A lone tryptophan, the only one in its chain, sits in a helical stretch of the exodeoxyribonuclease 7 small subunit from Actinomycetes. That protein is our target, and the binder is a 118-residue nanobody, numbered sequentially along its chain. Every structure and every shift in binding described here comes from computation, and none has been measured.

Target sequence: MANETTSTPSETPDLSHLGYEQARDELMDVVRRLETGGLTLEESLAAWERGEALAKHCQAKLDGARARLDAAIGAGNGSGNGNSNGDEG

Starting nanobody: EVQLVESGGGLVQAGGSLRLSCAASGSIYHDITERWYRQAPGKQRELVASILFGIVTDYVDSVKGRFTISRDNAENTLYLQMNSLKPEDTAVYYCWDMIIRGGLPYYWGQGTQVTVSS

Here is the predicted structure of the unmutated complex.
């Protein structure tokens, strides 16, 4: 057992191992908690921060998958224009 | 105080398309969740689509593949693109927005009528 005396190990949620669907499910849970109410200010801010991080993580997963698809389609087309769907970043 | 104003409703033939808009009047704000609801005559209001933190979208099964929720941060406007419309989509559509301001304040729009004729 490693005794890692980190000062605040939960400050940044460990999202690196979450897939898109898992992050999305957690995001929906966070939003439900915020909607239901009953949280203290500190709990609400923490939930909001986690929610924003989860949403950005979901976006990064989608952007990565889209980029791989676009690269595959662009390579197949051979003409690589920069605007594939209008929805891609 | 935030006011939400829907527009873009109207009469459309089945199979057609409409784009609803919901503009927020007032100061810039940070949304947690934005949603579209609809209420047909004599029915309860039902959720149609959500967008979480302006990023993650979700839809009720009956509209998946036909409706798209999105927002334009520069215009501070929420959209609902509705394609392949059916008569059962006829309803008053409402936008709904939850923002952070030290609680769980949420705001309803006044609604915009969508009528899909066969």

Each round edits the incumbent, the best design so far, and compares the result with it. Edits are always to the binder and fall in its three binding loops, CDR1, CDR2 and CDR3. The starting nanobody cannot be placed reliably on the target, so we begin without a map of its contacts.

Round 1 tries L104K, replacing a CDR3 leucine that has no known partner with a charged lysine. The binder with L104K is predicted to match the incumbent. Its placement is still uncertain, and the tie suggests that little depends on this leucine. A tie leaves the incumbent in place.

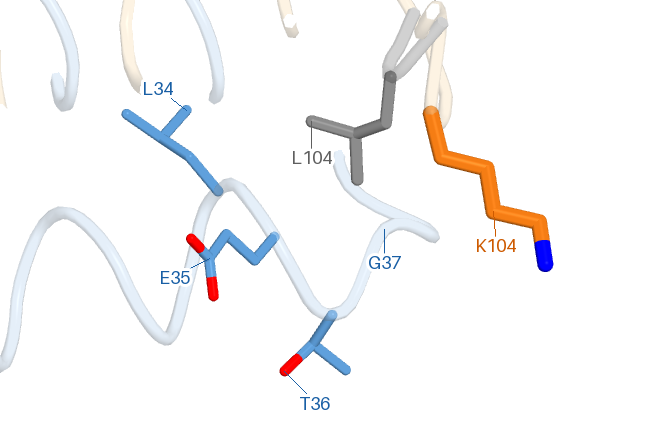
L104K beside target Leu34, Glu35, Thr36 and Gly37, with the old side chain gray, the new one orange and the target's residues blue. Throughout, dashed lines are the polar contacts of just the one model drawn; the discussion ignores those that don't recur across predictions.

Round 2, L52T+V56D, makes two hydrophobic CDR2 residues polar, neither having a known contact. Predicted affinity falls relative to the incumbent. No dependable binding mode emerges. The loop may need its hydrophobic surface, but the two edits cannot be judged separately.

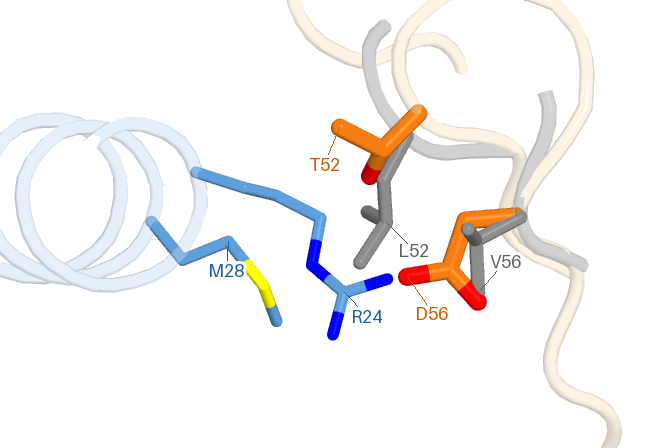
L52T+V56D near target Arg24 and Met28, with the old binder laid onto the new pose.

Round 3, I55G+L104V, removes a CDR2 side chain and shortens one in CDR3, both of unknown role. With this pair, modelled binding appears diminished. The placement stays unresolved. Glycine gives up packing surface and loosens a loop, which is a plausible cost, though it is not tested alone.

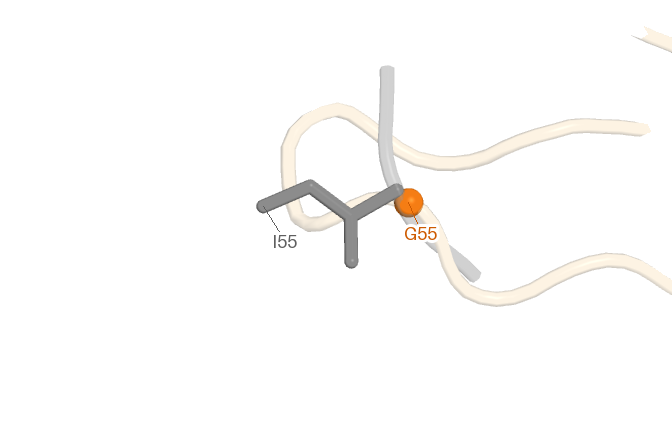
I55G, with the old binder laid onto the new pose and no target residue close enough to draw.

Round 4, F53Y, adds a hydroxyl to a CDR2 phenylalanine whose partners are unknown. When it is introduced, the predicted complex is about as tight as before. Contacts remain uncertain, but tyrosine keeps the aromatic ring, which may be why the swap is tolerated.

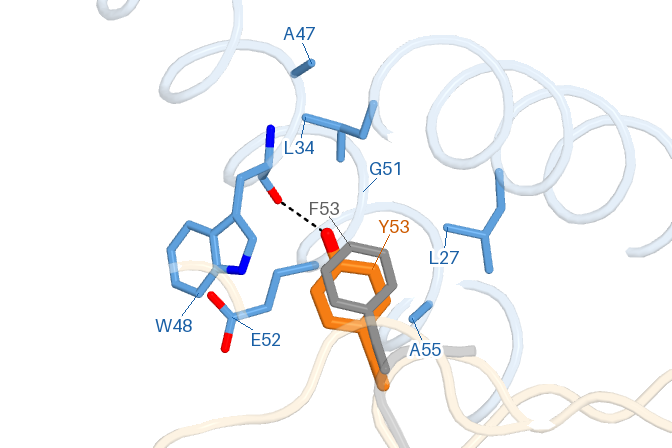
F53Y among target Leu27, Leu34, Ala47, Trp48, Gly51, Glu52 and Ala55.

Round 5, T57D, puts a negative charge in place of a CDR2 threonine with no established contact. This binder is predicted to underperform the incumbent. It has no settled position on the target, so the structure offers no explanation.

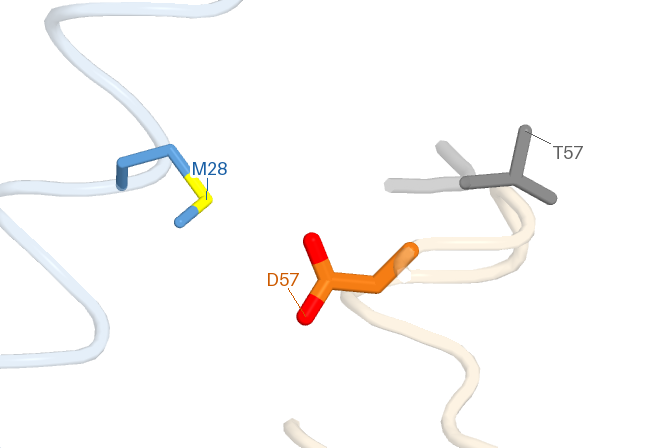
T57D near target Met28.

Round 6, F53T, trades the unmapped CDR2 ring for a small polar side chain. Computed affinity drops below the incumbent's. There are still no trustworthy contacts, but comparison with tyrosine suggests that the ring or its bulk matters.

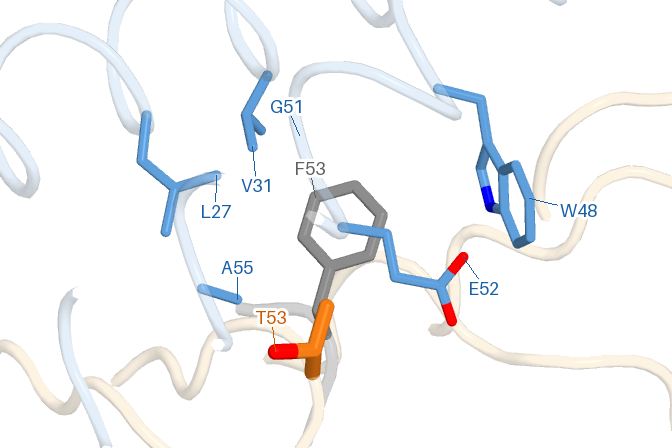
F53T with target Leu27, Val31, Trp48, Gly51, Glu52 and Ala55.

Round 7, L52I+F53L, changes two CDR2 neighbors of unknown contact while keeping both hydrophobic. In their presence, predicted binding appears weaker. The binding mode remains unclear. Hydrophobicity alone may not be enough here, although either edit could be responsible.

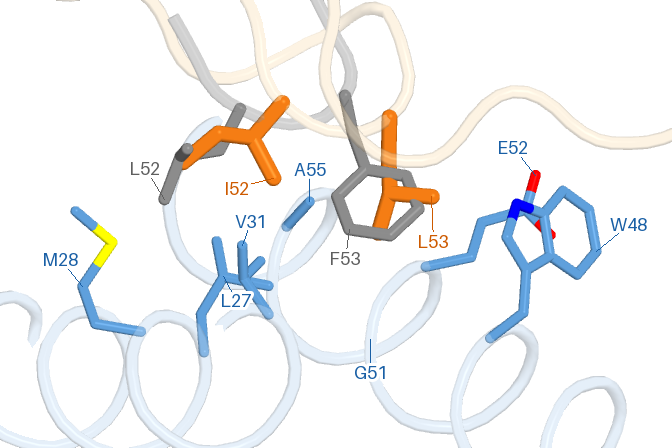
L52I+F53L near target Leu27, Met28, Val31, Trp48, Gly51, Glu52 and Ala55.

Round 8, R35L+L104Y, removes a positive charge from CDR1 and adds a ring to CDR3, again at positions without known partners. The complex is predicted to loosen. With no reliable placement, we cannot tell whether the lost charge or the added bulk is the cause.

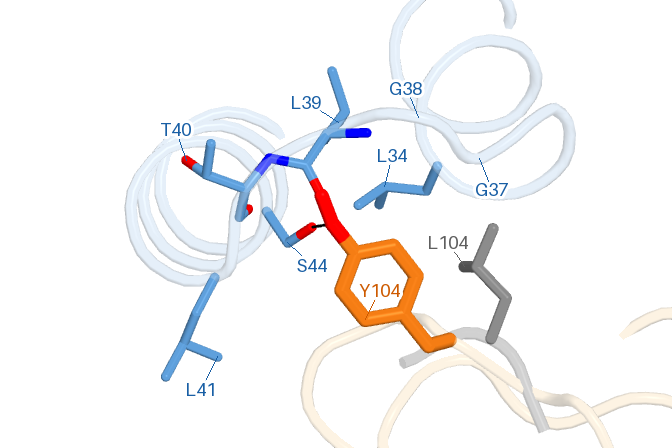
L104Y near target Leu34, Gly37, Gly38, Leu39, Thr40, Leu41 and Ser44.

Round 9, F53S, cuts the same unmapped phenylalanine down to serine. The binder with F53S is expected to fall short of the incumbent. Its position is uncertain too, but the result echoes threonine: a small polar group seems a poor substitute for the ring.

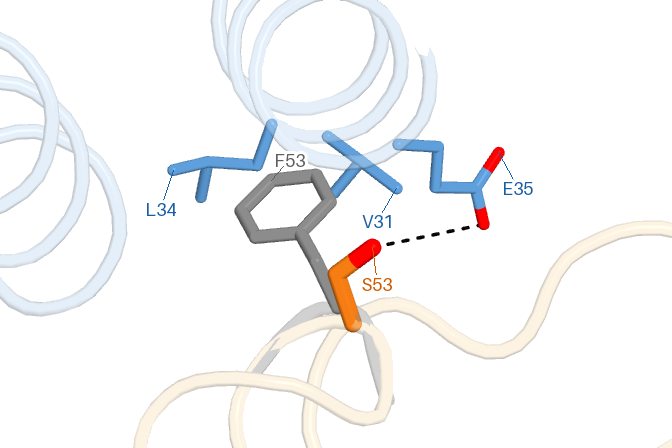
F53S near target Val31, Leu34 and Glu35, with the old binder laid onto the new pose.

Round 10, D31L, replaces a CDR1 aspartate of unknown contact with leucine. Predicted affinity improves greatly, and this design becomes the incumbent. The binder now has a well-defined position, with Leu31 making a backbone hydrogen bond to target Trp48, the lone tryptophan. A backbone bond does not explain why leucine is preferred. One possibility is that aspartate, whose charge is costly to take out of water, kept the loop from settling against a hydrophobic patch.

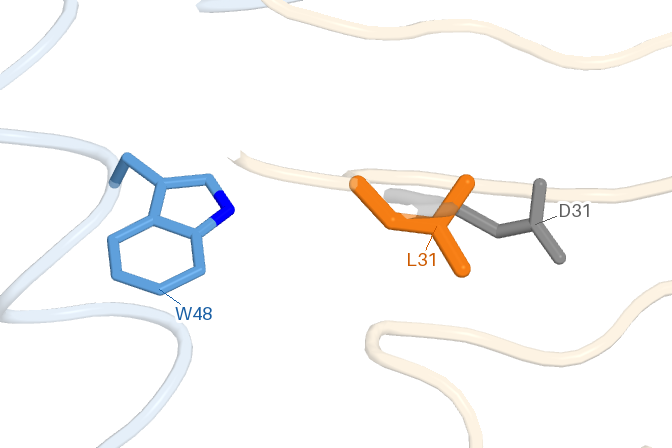
D31L beside target Trp48.

Round 11, V56I, enlarges a CDR2 valine that in the incumbent rests against target Leu27 and Ala55. Modelled binding appears essentially unaffected. Isoleucine keeps both partners and also reaches target Cys58 and Gln59. The extra reach apparently adds little, and valine stays.

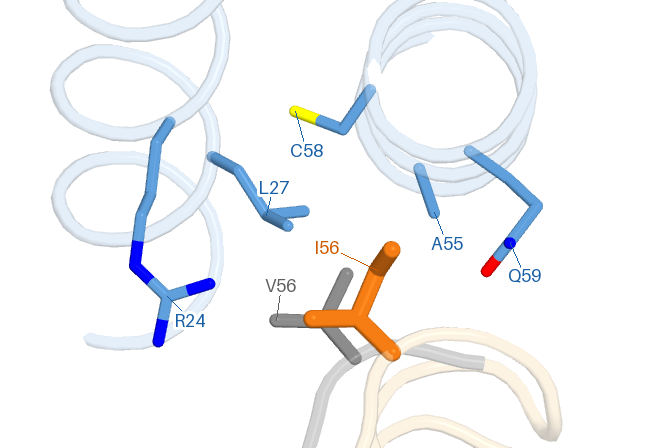
V56I with target Arg24, Leu27, Ala55, Cys58 and Gln59.

Round 12, I32F, puts a ring in place of a CDR1 isoleucine that touches target Leu34. When it is introduced, the predicted complex is weaker. Phenylalanine meets target Val31, Leu34 and Trp48, and binder Thr57 gains a backbone hydrogen bond to target Arg24. However, binder His30 loses target Leu45, and binder Ile100 loses target Ser44 and Leu45. The larger side chain probably shifts the binder, gaining local contact at the expense of one edge of the interface.

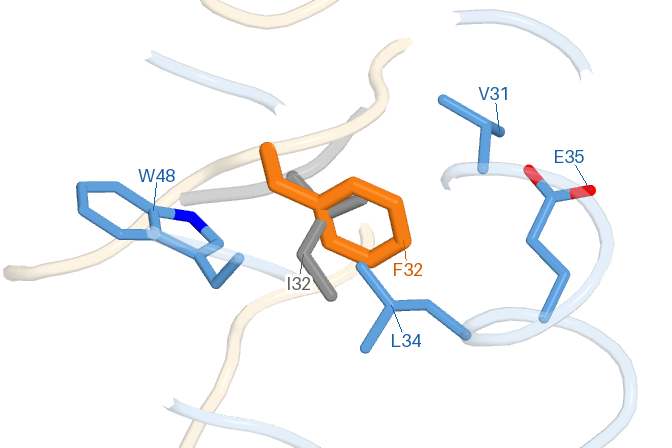
I32F against target Val31, Leu34, Glu35 and Trp48.

Round 13, H30I, changes a CDR1 histidine that lies against target Leu45 and Trp48 and makes a backbone hydrogen bond to the latter. The binder with H30I is predicted to underperform the incumbent. Isoleucine still touches Trp48 but loses Leu45 and the hydrogen bond, while binder Met98 picks up target Leu34. Isoleucine branches close to the main chain, which may hinder the loop shape that the bond requires.

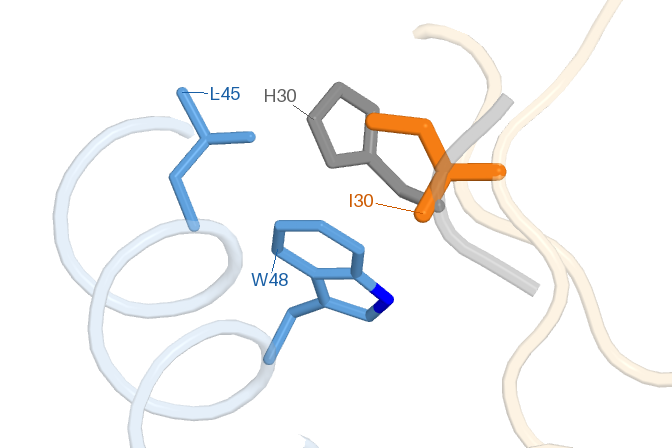
H30I beside target Leu45 and Trp48.

Round 14 is R35K+I55N. Binder Arg35 forms a salt bridge with target Glu35, and binder Ile55 lies across target Ala55, Lys56 and Gln59. Computed affinity falls far below the incumbent's, and the binder can no longer be placed reliably. Lysine keeps the charge but lacks arginine's reach and its forked hydrogen-bonding group, while asparagine makes a nonpolar contact polar. Either change, or both, could account for the loss.

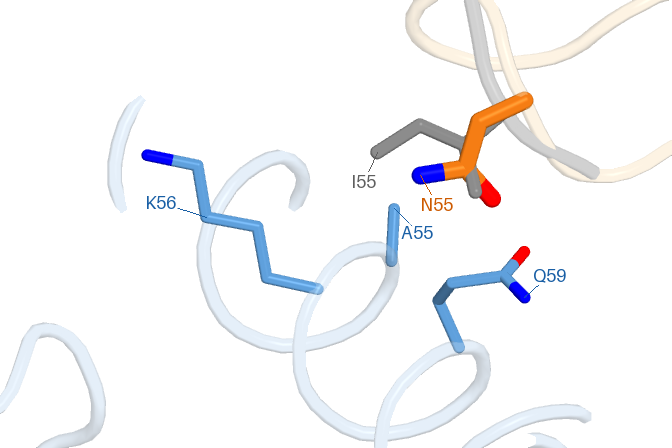
I55N near target Ala55, Lys56 and Gln59.

Round 15 is F53W+V56A. Binder Phe53 nestles among target Leu27, Trp48, Gly51, Glu52 and Ala55, and binder Val56 shares Leu27 and Ala55 with it. With this pair, predicted binding appears sharply diminished, and the defined binding mode disappears. The target's Gly51 and Ala55 are small and probably leave a shallow hollow for a six-membered ring. Tryptophan may overfill it while alanine leaves a gap alongside, though these effects are not separated.

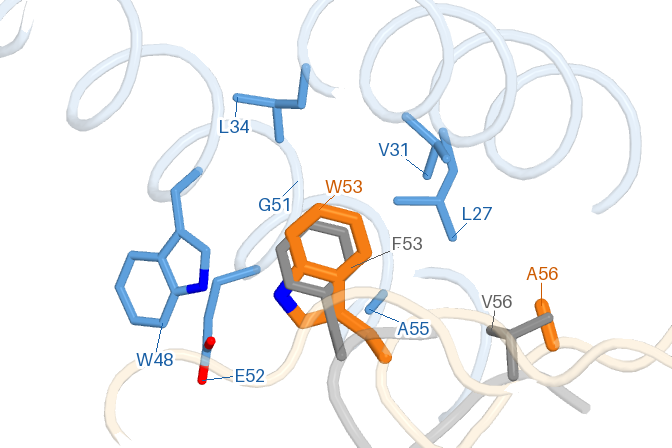
F53W+V56A with target Leu27, Val31, Leu34, Trp48, Gly51, Glu52 and Ala55.

Round 16 is H30G+L104V. Binder His30 has its contacts with target Leu45 and Trp48, including the backbone bond, whereas binder Leu104 has no lasting partner. When both edits are introduced, the predicted complex is tighter, and they are carried forward. Gly30 gives up the side-chain packing but keeps the bond to Trp48, and Val104 touches target Leu34. Binder Ile32 also gains target Trp48, and binder Asp58 gains target Met28. Taken with H30I, this suggests that the backbone matters more than the side chain at position 30, but neither edit can claim the gain alone.

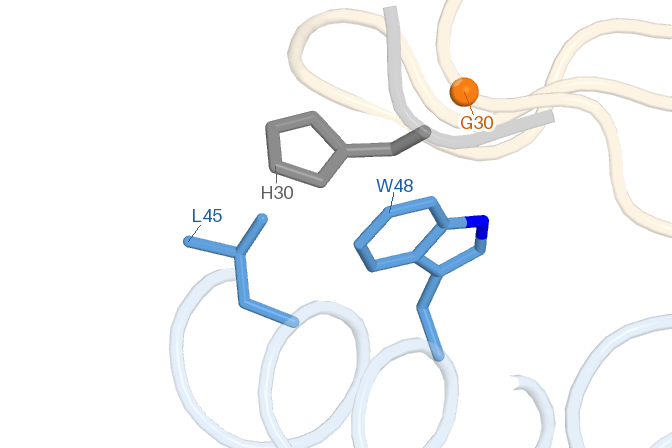
H30G beside target Leu45 and Trp48.

Round 17 is I55L+Y106K. Binder Ile55 touches target Ala55, Lys56 and Gln59, while Tyr106 in CDR3 makes no consistent contact. This binder is predicted to outbind the incumbent and takes its place. Leu55 keeps Ala55 and Lys56 but lets go of Gln59, Lys106 lies against target Glu35, and binder Thr33 gains target Val31. A positive charge near the glutamate may help, although the modelled contact is packing rather than a salt bridge. The credit belongs to the pair.

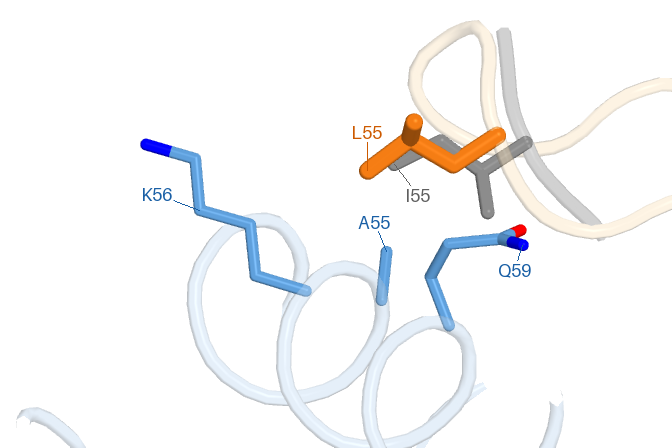
I55L with target Ala55, Lys56 and Gln59.

Round 18, L55Y+Y59G, enlarges the leucine resting on target Ala55 and Lys56 and removes a CDR2 tyrosine with no regular target contact. Predicted affinity declines from the incumbent's. Tyr55 hydrogen-bonds to target Tyr20 and packs against it and against target Arg24, Leu27, Ala55 and Cys58. Binder Phe53 gains target Val31, and Gly59 has no steady partner. Yet binder Val56 loses target Leu27 and Ala55, and binder Asp58 loses target Met28. The new ring seems to displace its neighbors, and the glycine may also loosen the loop's support.

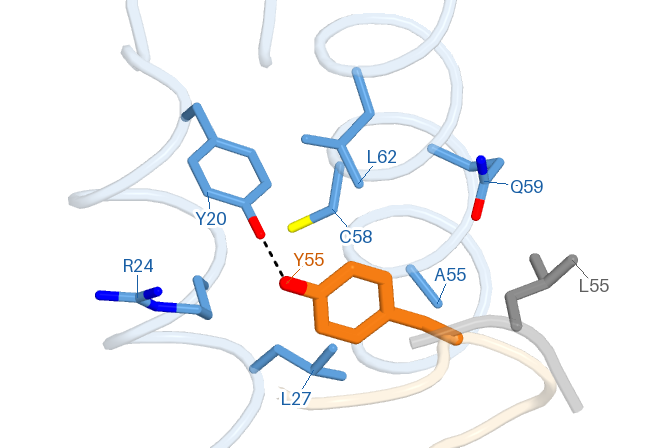
L55Y among target Tyr20, Arg24, Leu27, Ala55, Cys58, Gln59 and Leu62.

Round 19 is F53N+D58K. Binder Phe53 sits among target Leu27, Trp48, Gly51, Glu52 and Ala55, and binder Asp58 forms a salt bridge with target Arg24 while touching Met28. With these edits, modelled binding appears greatly diminished, and the binder's placement becomes uncertain. Asparagine removes the ring, and lysine would face the arginine with a like charge. Both are plausible causes, and their shares are unknown.

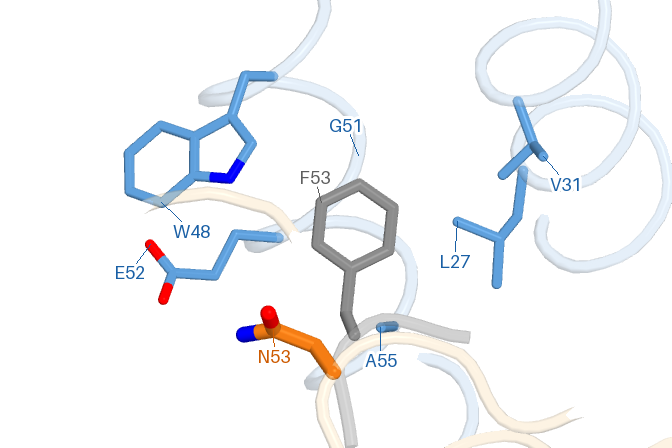
F53N near target Leu27, Val31, Trp48, Gly51, Glu52 and Ala55, with the variant laid onto the earlier design's pose.

The best design overall is the one from round 17, carrying H30G+D31L+I55L+L104V+Y106K. It is predicted to bind far better than the starting nanobody, and its modelled interface is well defined.

Final nanobody: EVQLVESGGGLVQAGGSLRLSCAASGSIYGLITERWYRQAPGKQRELVASILFGLVTDYVDSVKGRFTISRDNAENTLYLQMNSLKPEDTAVYYCWDMIIRGGVPKYWGQGTQVTVSS

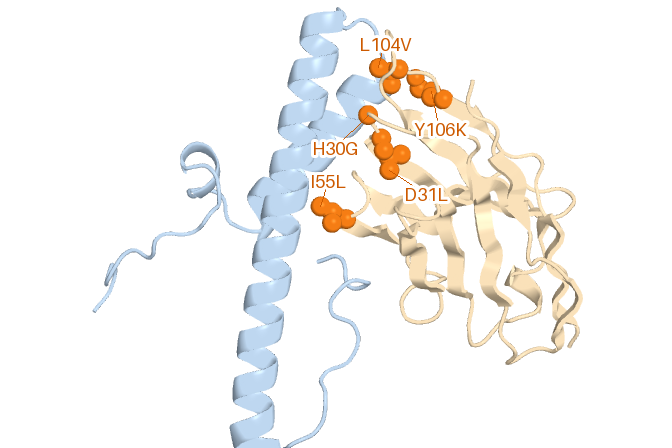
The whole final complex, with the target pale blue, the binder pale orange and the side chains that differ from the start as orange spheres.

The predictions favor a binder that surrounds target Trp48. Binder Gly30 and Leu31 hydrogen-bond to it through their backbones, while Ile32, Phe53 and Ile100 pack against it. Leucine in place of aspartate at binder position 31 is the clearest single gain. Position 53 favors a six-membered aromatic ring, with tyrosine tolerated in the starting design.

Around this center, the predictions favor medium-sized hydrophobic side chains. Binder Leu52, Leu55 and Val56 together cover target Leu27, Val31 and Ala55, while binder Ile32, Met98 and Val104 meet target Leu34. Two salt bridges flank this surface, binder Arg35 with target Glu35 and binder Asp58 with target Arg24, and binder Trp96, Met98 and Lys106 also lie against Glu35. Both bridges look worth keeping, although neither is tested alone.

The predictions disfavor small polar residues at binder position 53, isoleucine at 30, phenylalanine at 32 and, in the starting design, aspartate at 57. Paired edits also advise caution about making positions 52, 55 and 56 polar. Above all, they discourage bulk that wins new contacts by pushing neighboring residues off the target.